The starting design was a 66-residue helical minibinder against a flavodoxin from Elusimicrobiota. All structures and binding outcomes here were estimated computationally, and none has been measured.

Target: MAKKVLVLTGSPRQLGNSALLADAFIQGVKAAGHTAQVFETAFHPVLPCKACDKCWTTGKPCVFKDDFEKLAPMLEEADVLVLCTPLYWFNMTAQLKAAVDKLYAYMKPNAPRKLKIKECVLLSAAEGNEQDGDYEGLKATYKAIADYLKWTDRGMILAGGTWDAGDVIKTGKLKEALELGRTL

Starting binder: QVRKARKLIKALIENAPDEEAAEELKKEFKDLVREHPDEMDEFKGIDLDEFLDNIVEFFAEFRASQ

This is the structural model for those sequences.
Amino acid sequence: MAKKVLVLTGSPRQLGNSALLADAFIQGVKAAGHTAQVFETAFHPVLPCKACDKCWTTGKPCVFKDDFEKLAPMLEEADVLVLCTPLYWFNMTAQLKAAVDKLYAYMKPNAPRKLKIKECVLLSAAEGNEQDGDYEGLKATYKAIADYLKWTDRGMILAGGTWDAGDVIKTGKLKEALELGRTL
Amino acid sequence: QVRKARKLIKALIENAPDEEAAEELKKEFKDLVREHPDEMDEFKGIDLDEFLDNIVEFFAEFRASQ
Repeated sequence: MAKKVLVLTGSPRQLGNSALLADAFIQGVKAAGHTAQVFETAFHPVLPCKACDKCWTTGKPCVFKDDFEKLAPMLEEADVLVLCTPLYWFNMTAQLKAAVDKLYAYMKPNAPRKLKIKECVLLSAAEGNEQDGDYEGLKATYKAIADYLKWTDRGMILAGGTWDAGDVIKTGKLKEALELGRTL
Repeated sequence: QVRKARKLIKALIENAPDEEAAEELKKEFKDLVREHPDEMDEFKGIDLDEFLDNIVEFFAEFRASQ
């Protein structure tokens, strides 16, 4: 059965290494007969959650005006959520994290809006390396989110040693990302 | 201009097996970078031919294997 895949990107660099990882992944997703949408959090601002709980009583995704209004229906239609980010200070970008924080709208059993996401993927490209422990914070954050929401982790593609535009191509990680998308 | 360059890369990925389309798209990308060096600063010092050829090689190889 065809899946609806949603890729949230955090990078402000549209031609950066994490964007190329997402491109390869999406080619695999499409080759498997799935659909993919992209939401670029660096360019469509989602404001920090205020923890006001009004999303639970109003039925709106958020009572504050921001681009979560556009993101929410995409989240609600998705079967697979993909986080695609560089490492900024050893974790996802602030813009991506702000969007992730708005998942709060869906967290109570009687929340008026529902997710049907069952699977998740992590894609990242950074200067740092997994062998040096540079990805440990991002991995722990991603795994905690997946575990809490009961989402099946379909895989993590973590590219290190990427500095200049295109460096990720040399890592073999594009092939891994493509195959991960193909196997969803 | 960065947004336009991104669209050219996406088009290059989609048309990688088509040698004529790929050559046109590579030329457009290179012209864009050369005409707008300040906006395209991340490509300063980057071998654009190598960058674009590596993209085409990877995605054309994938398409050929389907």

Binder helix 1 lay along target Q14, L15, D23 and Q27, while helix 3 and the following loop met target R13, L15, D164 and A165. Helix 4 ran from target G166 to the helices bearing A24 and L178. Below, changed residues are always the binder's, and the baseline is the best design up to that point.

The first design made E14->K and E42->I, replacing a hydrogen bond to target Q27 and a salt bridge with target R13. Predicted recognition was about equal to the baseline's. K14 found no stable partner, while I42 packed against target R13, L15 and A165, perhaps offsetting the lost polar contacts.

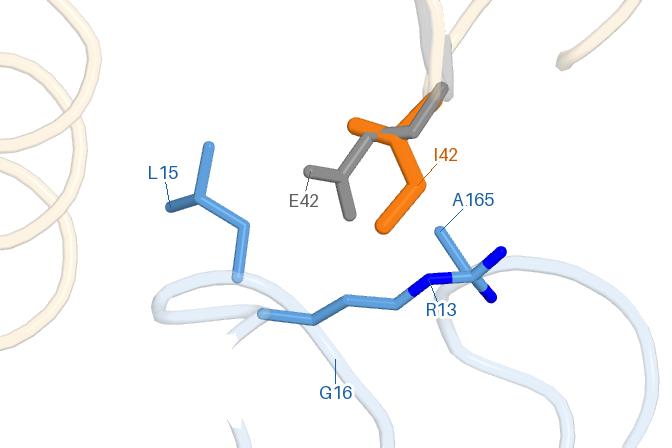
E42->I beside target R13, L15 and A165, with the old side chain gray, the new one orange and target residues blue. Dashes in these pictures mark polar contacts in a single prediction; the text goes by what most predictions agree on, which may be fewer bonds.

E14->Y and F59->E altered the same hydrogen bond and a ring resting on target D23, A24 and Q27. The design showed a large loss in predicted affinity. Y14 lay against target A24 and Q27, but E59 had no lasting contact. A carboxylate probably suited neither the small nonpolar A24 nor the acidic D23.

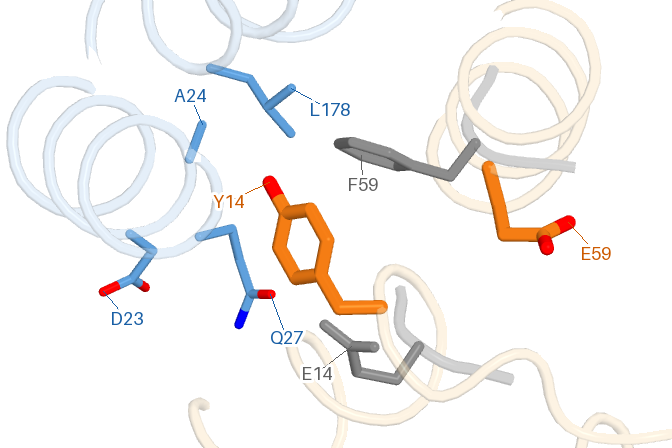
E14->Y and F59->E near target D23, A24 and Q27, with the old binder superposed on the new pose.

Next came R6->A, F51->L, F59->Q and R63->Q. R6 had engaged target Q14, L15 and D23; F51 covered target A165 and G166; and F59 and R63 shared target Q27. The changes greatly hurt modelled binding. The binder adopted a different pose, with A6 at target K170 and L51 at target D23, suggesting that too many anchors had gone at once.

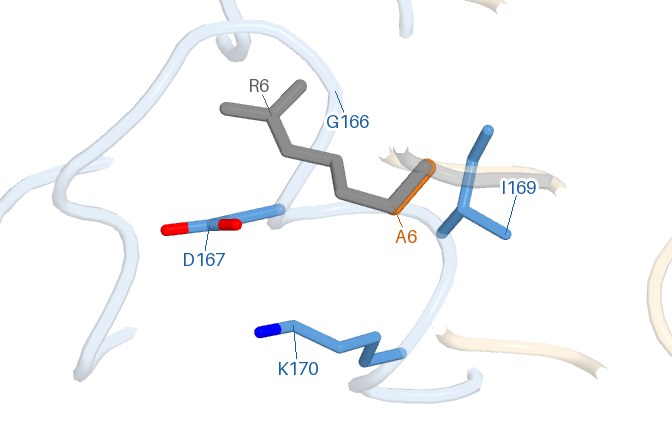
R6->A near target I169 and K170, with the old binder superposed on the new pose.

F29->I, F43->W, F62->V and R63->H were combined. F29 had grazed target L15, F43 packed on target L15 and A165, F62 spanned target Q27, A31, L178 and R182, and R63 bonded to target Q27. Binding was expected to weaken. W43 kept only target L15 and V62 only target L178, while I29 and H63 made little or no contact. Valine was probably too short to span both helices.

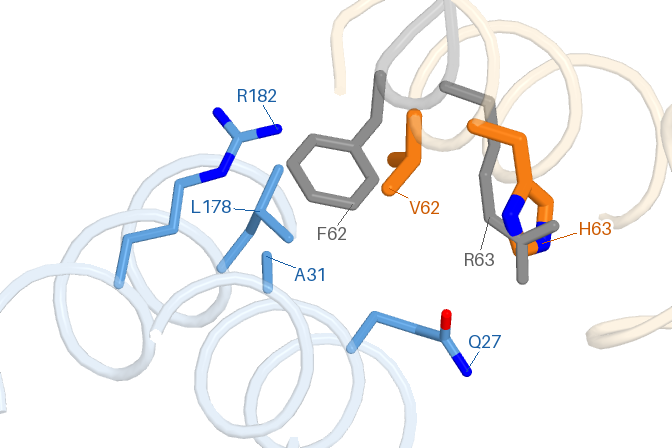
F62->V and R63->H beside target Q27, A31, L178 and R182.

I9->V and F51->G trimmed side chains lying on target L15 and on target A165 and G166, respectively. The design was predicted to bind far less tightly. V9 still reached target L15, whereas G51 only brushed target I169, so the uncovered loop was the likelier cause.

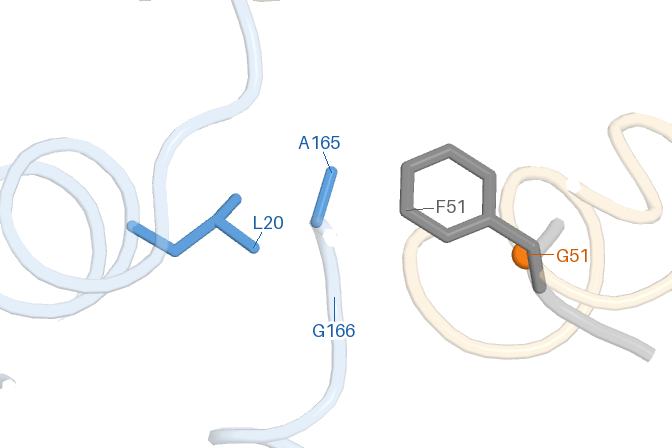
F51->G near target L20, A165 and G166.

Another design carried E14->F, F29->I, F43->P and Q66->Y. E14 had bonded to target Q27, F43 covered target L15 and A165, and F29 and Q66 were peripheral. Its computed binding was much worse. The pose shifted, with F14 on target D23, I26 and Q27 and Y66 on target A31, bonded to the Q27 backbone. Neither I29 nor P43 held a contact, and proline may have distorted helix 3.

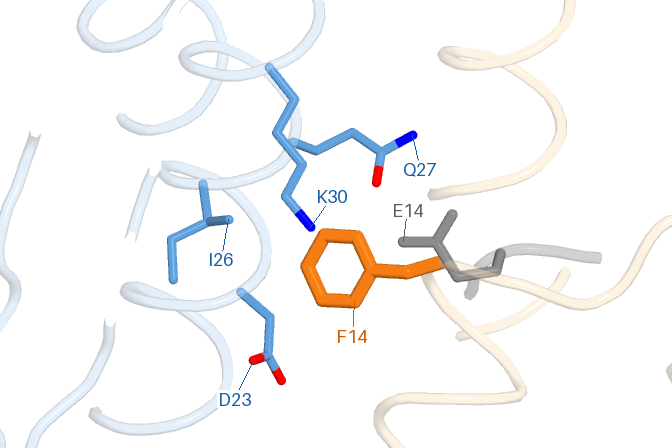
E14->F beside target D23, I26 and Q27.

A5->Q, E50->L and Q66->K, at positions skimming target L15, K170 and A31, accompanied F62->R, at the ring over target L178. Predicted recognition was far poorer, and no reliable pose emerged. Placing arginine on a largely nonpolar patch beside target R182 was one possible cause.

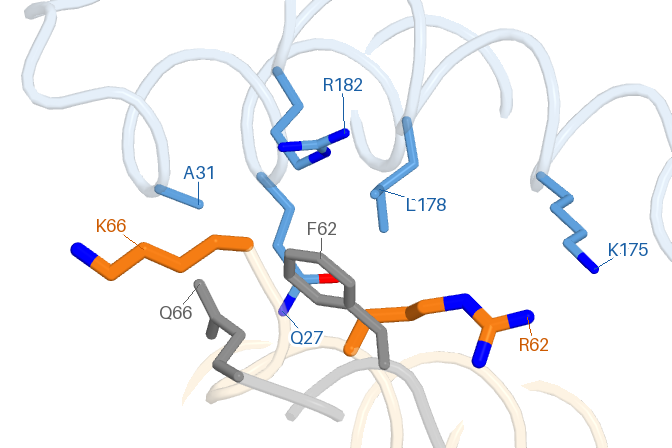
F62->R and Q66->K near target A31, L178 and R182.

R6->S and E14->L replaced residues that bonded to target Q14 and D23 and to target Q27, respectively. Modelled affinity fell sharply. S6 touched only target L15, and L14 packed on target Q27. Binder K10 took over the salt bridge with target D23, but apparently could not make up for the lost interactions, which included binder R3 with target E40.

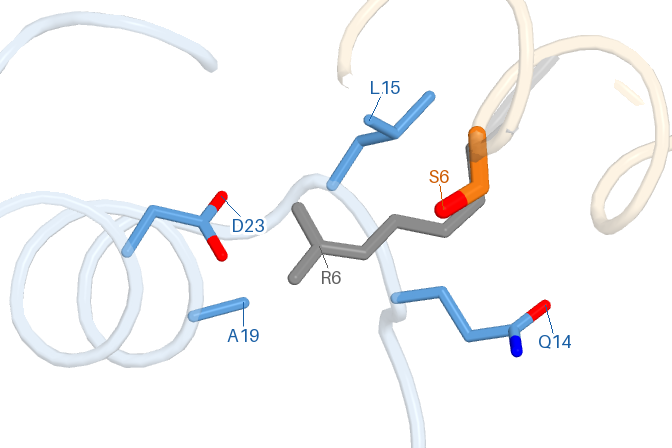
R6->S beside target Q14, L15 and D23.

N54->I and F58->Q changed residues lying against target I169 and against target L174, K175 and L178, respectively. The pair badly hurt predicted binding. I54 kept its predecessor's contact, but Q58 held none, suggesting that a polar amide could not replace a ring among those leucines.

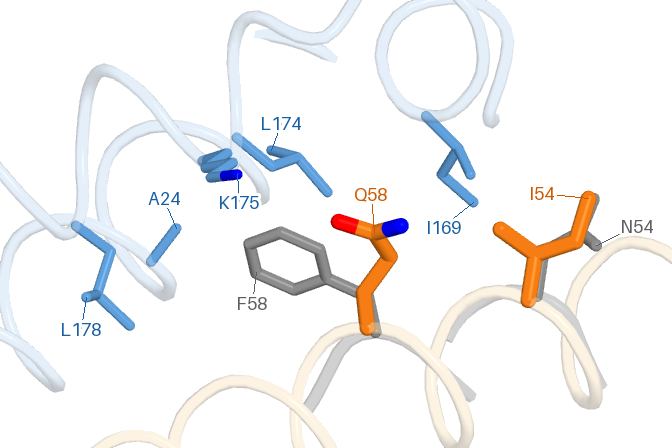
F58->Q and N54->I near target I169, L174, K175 and L178.

Q1->M changed a terminus with no stable contact, and F51->Y the ring over target A165 and G166. Binding was expected to strengthen, and this design became the baseline. M1 stayed clear of the target and Y51 kept the same partners. A flat ring plausibly suited this exposed backbone, but the contacts did not explain the gain.

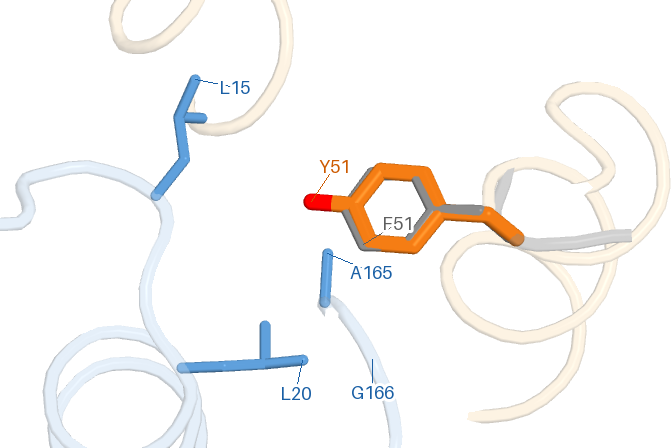
F51->Y beside target A165 and G166.

On that baseline, R6->Y, E14->P, F43->W and F62->Y were combined. R6 had engaged target Q14, L15 and D23, E14 now only grazed target Q27 and K30, F43 covered target L15 and A165, and F62 spanned target Q27, A31 and L178. The design was predicted to bind far less tightly. W43 kept both partners, but Y6 lost arginine's polar bonds and Y62 retained only target L178. P14 may also have strained helix 1.

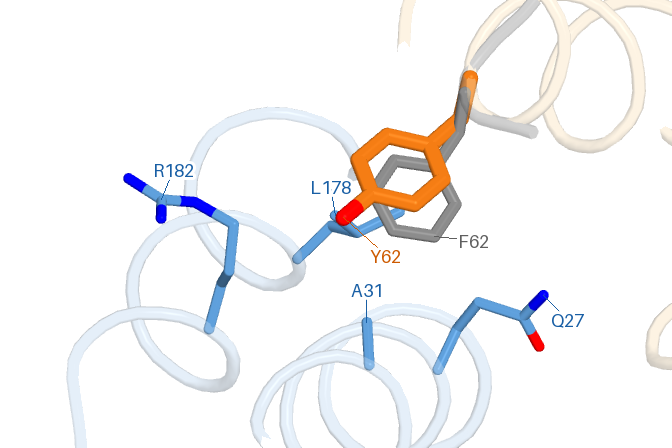
F62->Y beside target Q27, A31 and L178.

I13->W and E42->W enlarged a residue packed on target D23 and Q27 and one now barely reaching target L15, G16 and A165. Computed binding was much worse. W13 bonded to target D23 and reached target A24, and W42 lay on target R13, D164 and A165. However, binder F59 lost target D23 and A24, so W13 may have crowded it out.

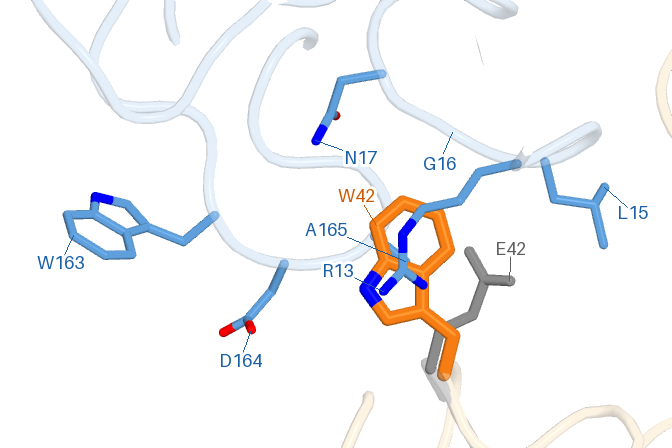
E42->W beside target R13, D164 and A165.

E14->D, P17->L, N54->G and R63->H followed. E14 had grazed target Q27 and K30, N54 packed on target I169, and P17 and R63 had no stable partner in this baseline. Predicted recognition improved, and all four changes were carried forward. D14 and H63 each hydrogen-bonded to target Q27, while L17 stayed clear and G54 only brushed target I169. Engaging the glutamine amide from two helices may have helped, although no change was isolated.

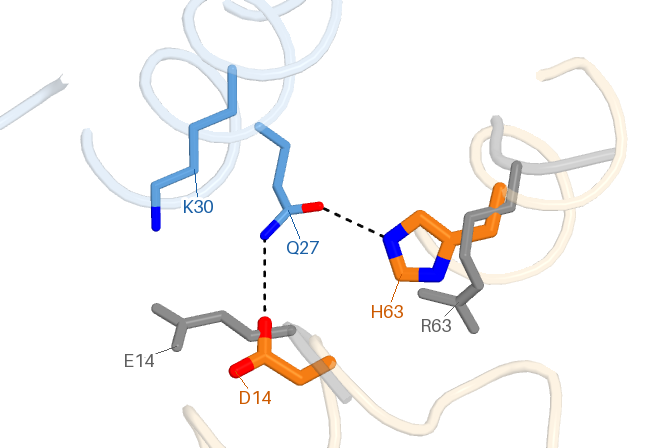
E14->D and R63->H near target Q27 and K30.

The next design carried A5->M, I13->M, F43->I and F59->I. A5 had skimmed target L15, I13 lay on target D23 and Q27, F43 on target L15 and A165, and F59 on target L20, D23, A24 and Q27. Predicted affinity dropped. M5 packed on target L15 and M13 kept both partners, but I43 lost target A165 and I59 barely reached the surface. Isoleucine probably lacked the breadth of the rings.

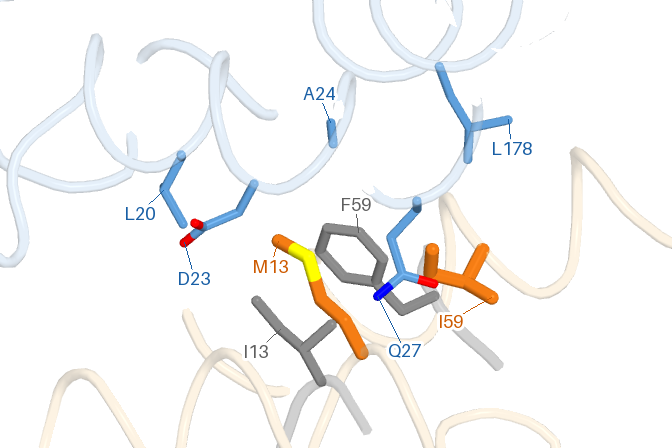
I13->M and F59->I beside target L20, D23, A24 and Q27.

I9->V shortened a contact with target L15, and E23->A changed a binder residue away from the interface. The pair neither clearly helped nor hurt modelled binding, and the baseline stood. V9 still packed on target L15, supporting the inference that F51->G had driven the earlier loss.

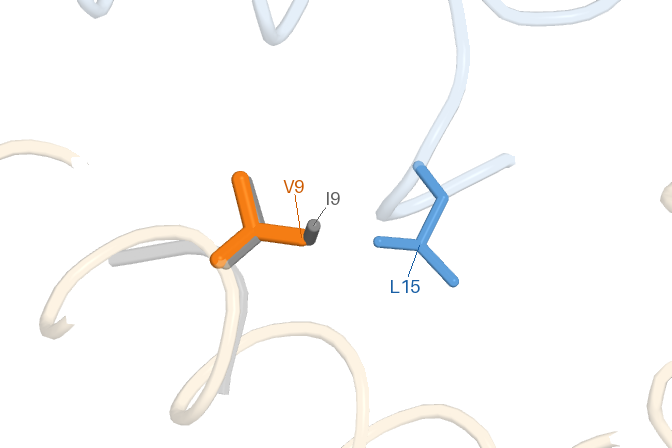
I9->V beside target L15.

E42->A, I46->E, Y51->D and F58->Y altered, in order, the salt bridge with target R13 and packing on target D164, on A165 and G166, and on L174, K175 and L178. Binding was expected to weaken greatly, and the model found no dependable pose. Two new carboxylates near target D164 may have been repelled, though the effect of Y58 could not be separated.

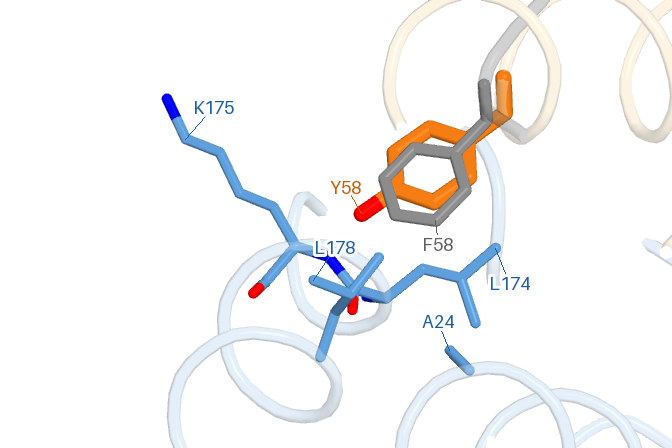
F58->Y near target L174, K175 and L178.

R6->H and F59->Y changed the partner of target Q14, L15 and D23 and the ring over target L20, D23, A24 and Q27. The design was predicted to bind less tightly. H6 kept only target L15. Y59 bonded to the target A24 backbone but lost L20 and D23, and binder F62 left target Q27 and A31. The new bond apparently did not repay the lost packing and salt bridge.

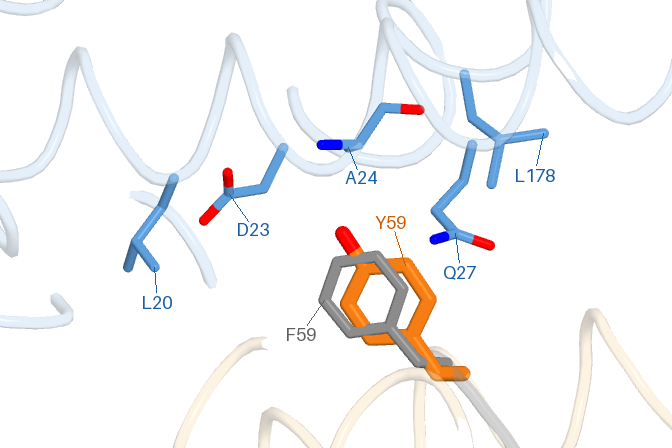
F59->Y beside target L20, D23, A24 and Q27.

R6->V, F43->W, I55->K and F58->L were applied together. R6 had paired with target D23, F43 covered target L15 and A165, I55 lay on target L20, and F58 on target L174, K175 and L178. Computed binding was much worse, with no credible pose. A lysine facing leucine and the loss of the ring at 58 were both plausible contributors.

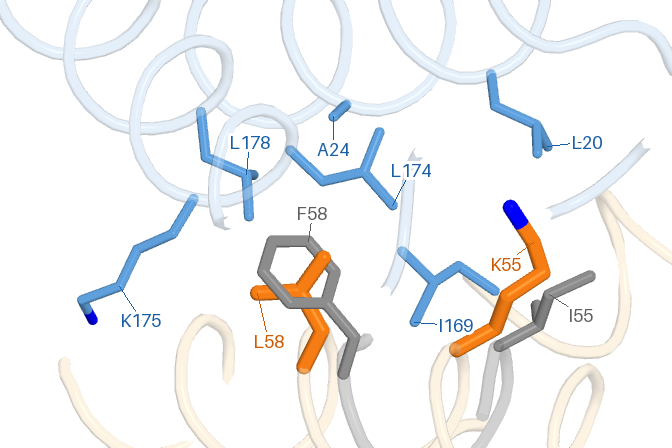
F58->L and I55->K near target L20, L174 and L178.

The best design overall carried Q1->M, E14->D, P17->L, F51->Y, N54->G and R63->H. Its modelled interface was confident, and its predicted binding exceeded that of the start.

Final binder: MVRKARKLIKALIDNALDEEAAEELKKEFKDLVREHPDEMDEFKGIDLDEYLDGIVEFFAEFHASQ

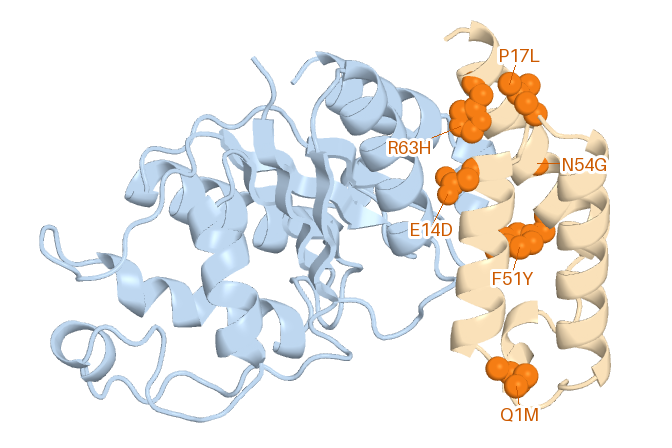
The final complex, with the target pale blue, the binder pale orange and side chains differing from the start as orange spheres.

Although changes were never tested singly, the predictions favored a broad aromatic face. It comprised F58 on target L174, K175 and L178, F59 on target L20, D23, A24 and Q27, and F62 on target Q27, A31 and L178. Every design replacing one of these, even with tyrosine, lost predicted affinity. F43 against target L15 and A165 was likewise best retained, and position 51 favored tyrosine or phenylalanine over target A165 and G166. Aliphatic residues at 9, 13, 46 and 55 completed the packing, with valine tolerated at 9.

Around that face, the predictions favored R6, long enough to cross target L15 and pair with target D23, and compact hydrogen-bonding residues at 14 and 63 for target Q27. Position 42 accepted glutamate or isoleucine beside target R13. They disfavored shrinking or charging the core residues, tryptophan at 13 and 42 together, proline within the contact helices, and added acids near target D23 or D164.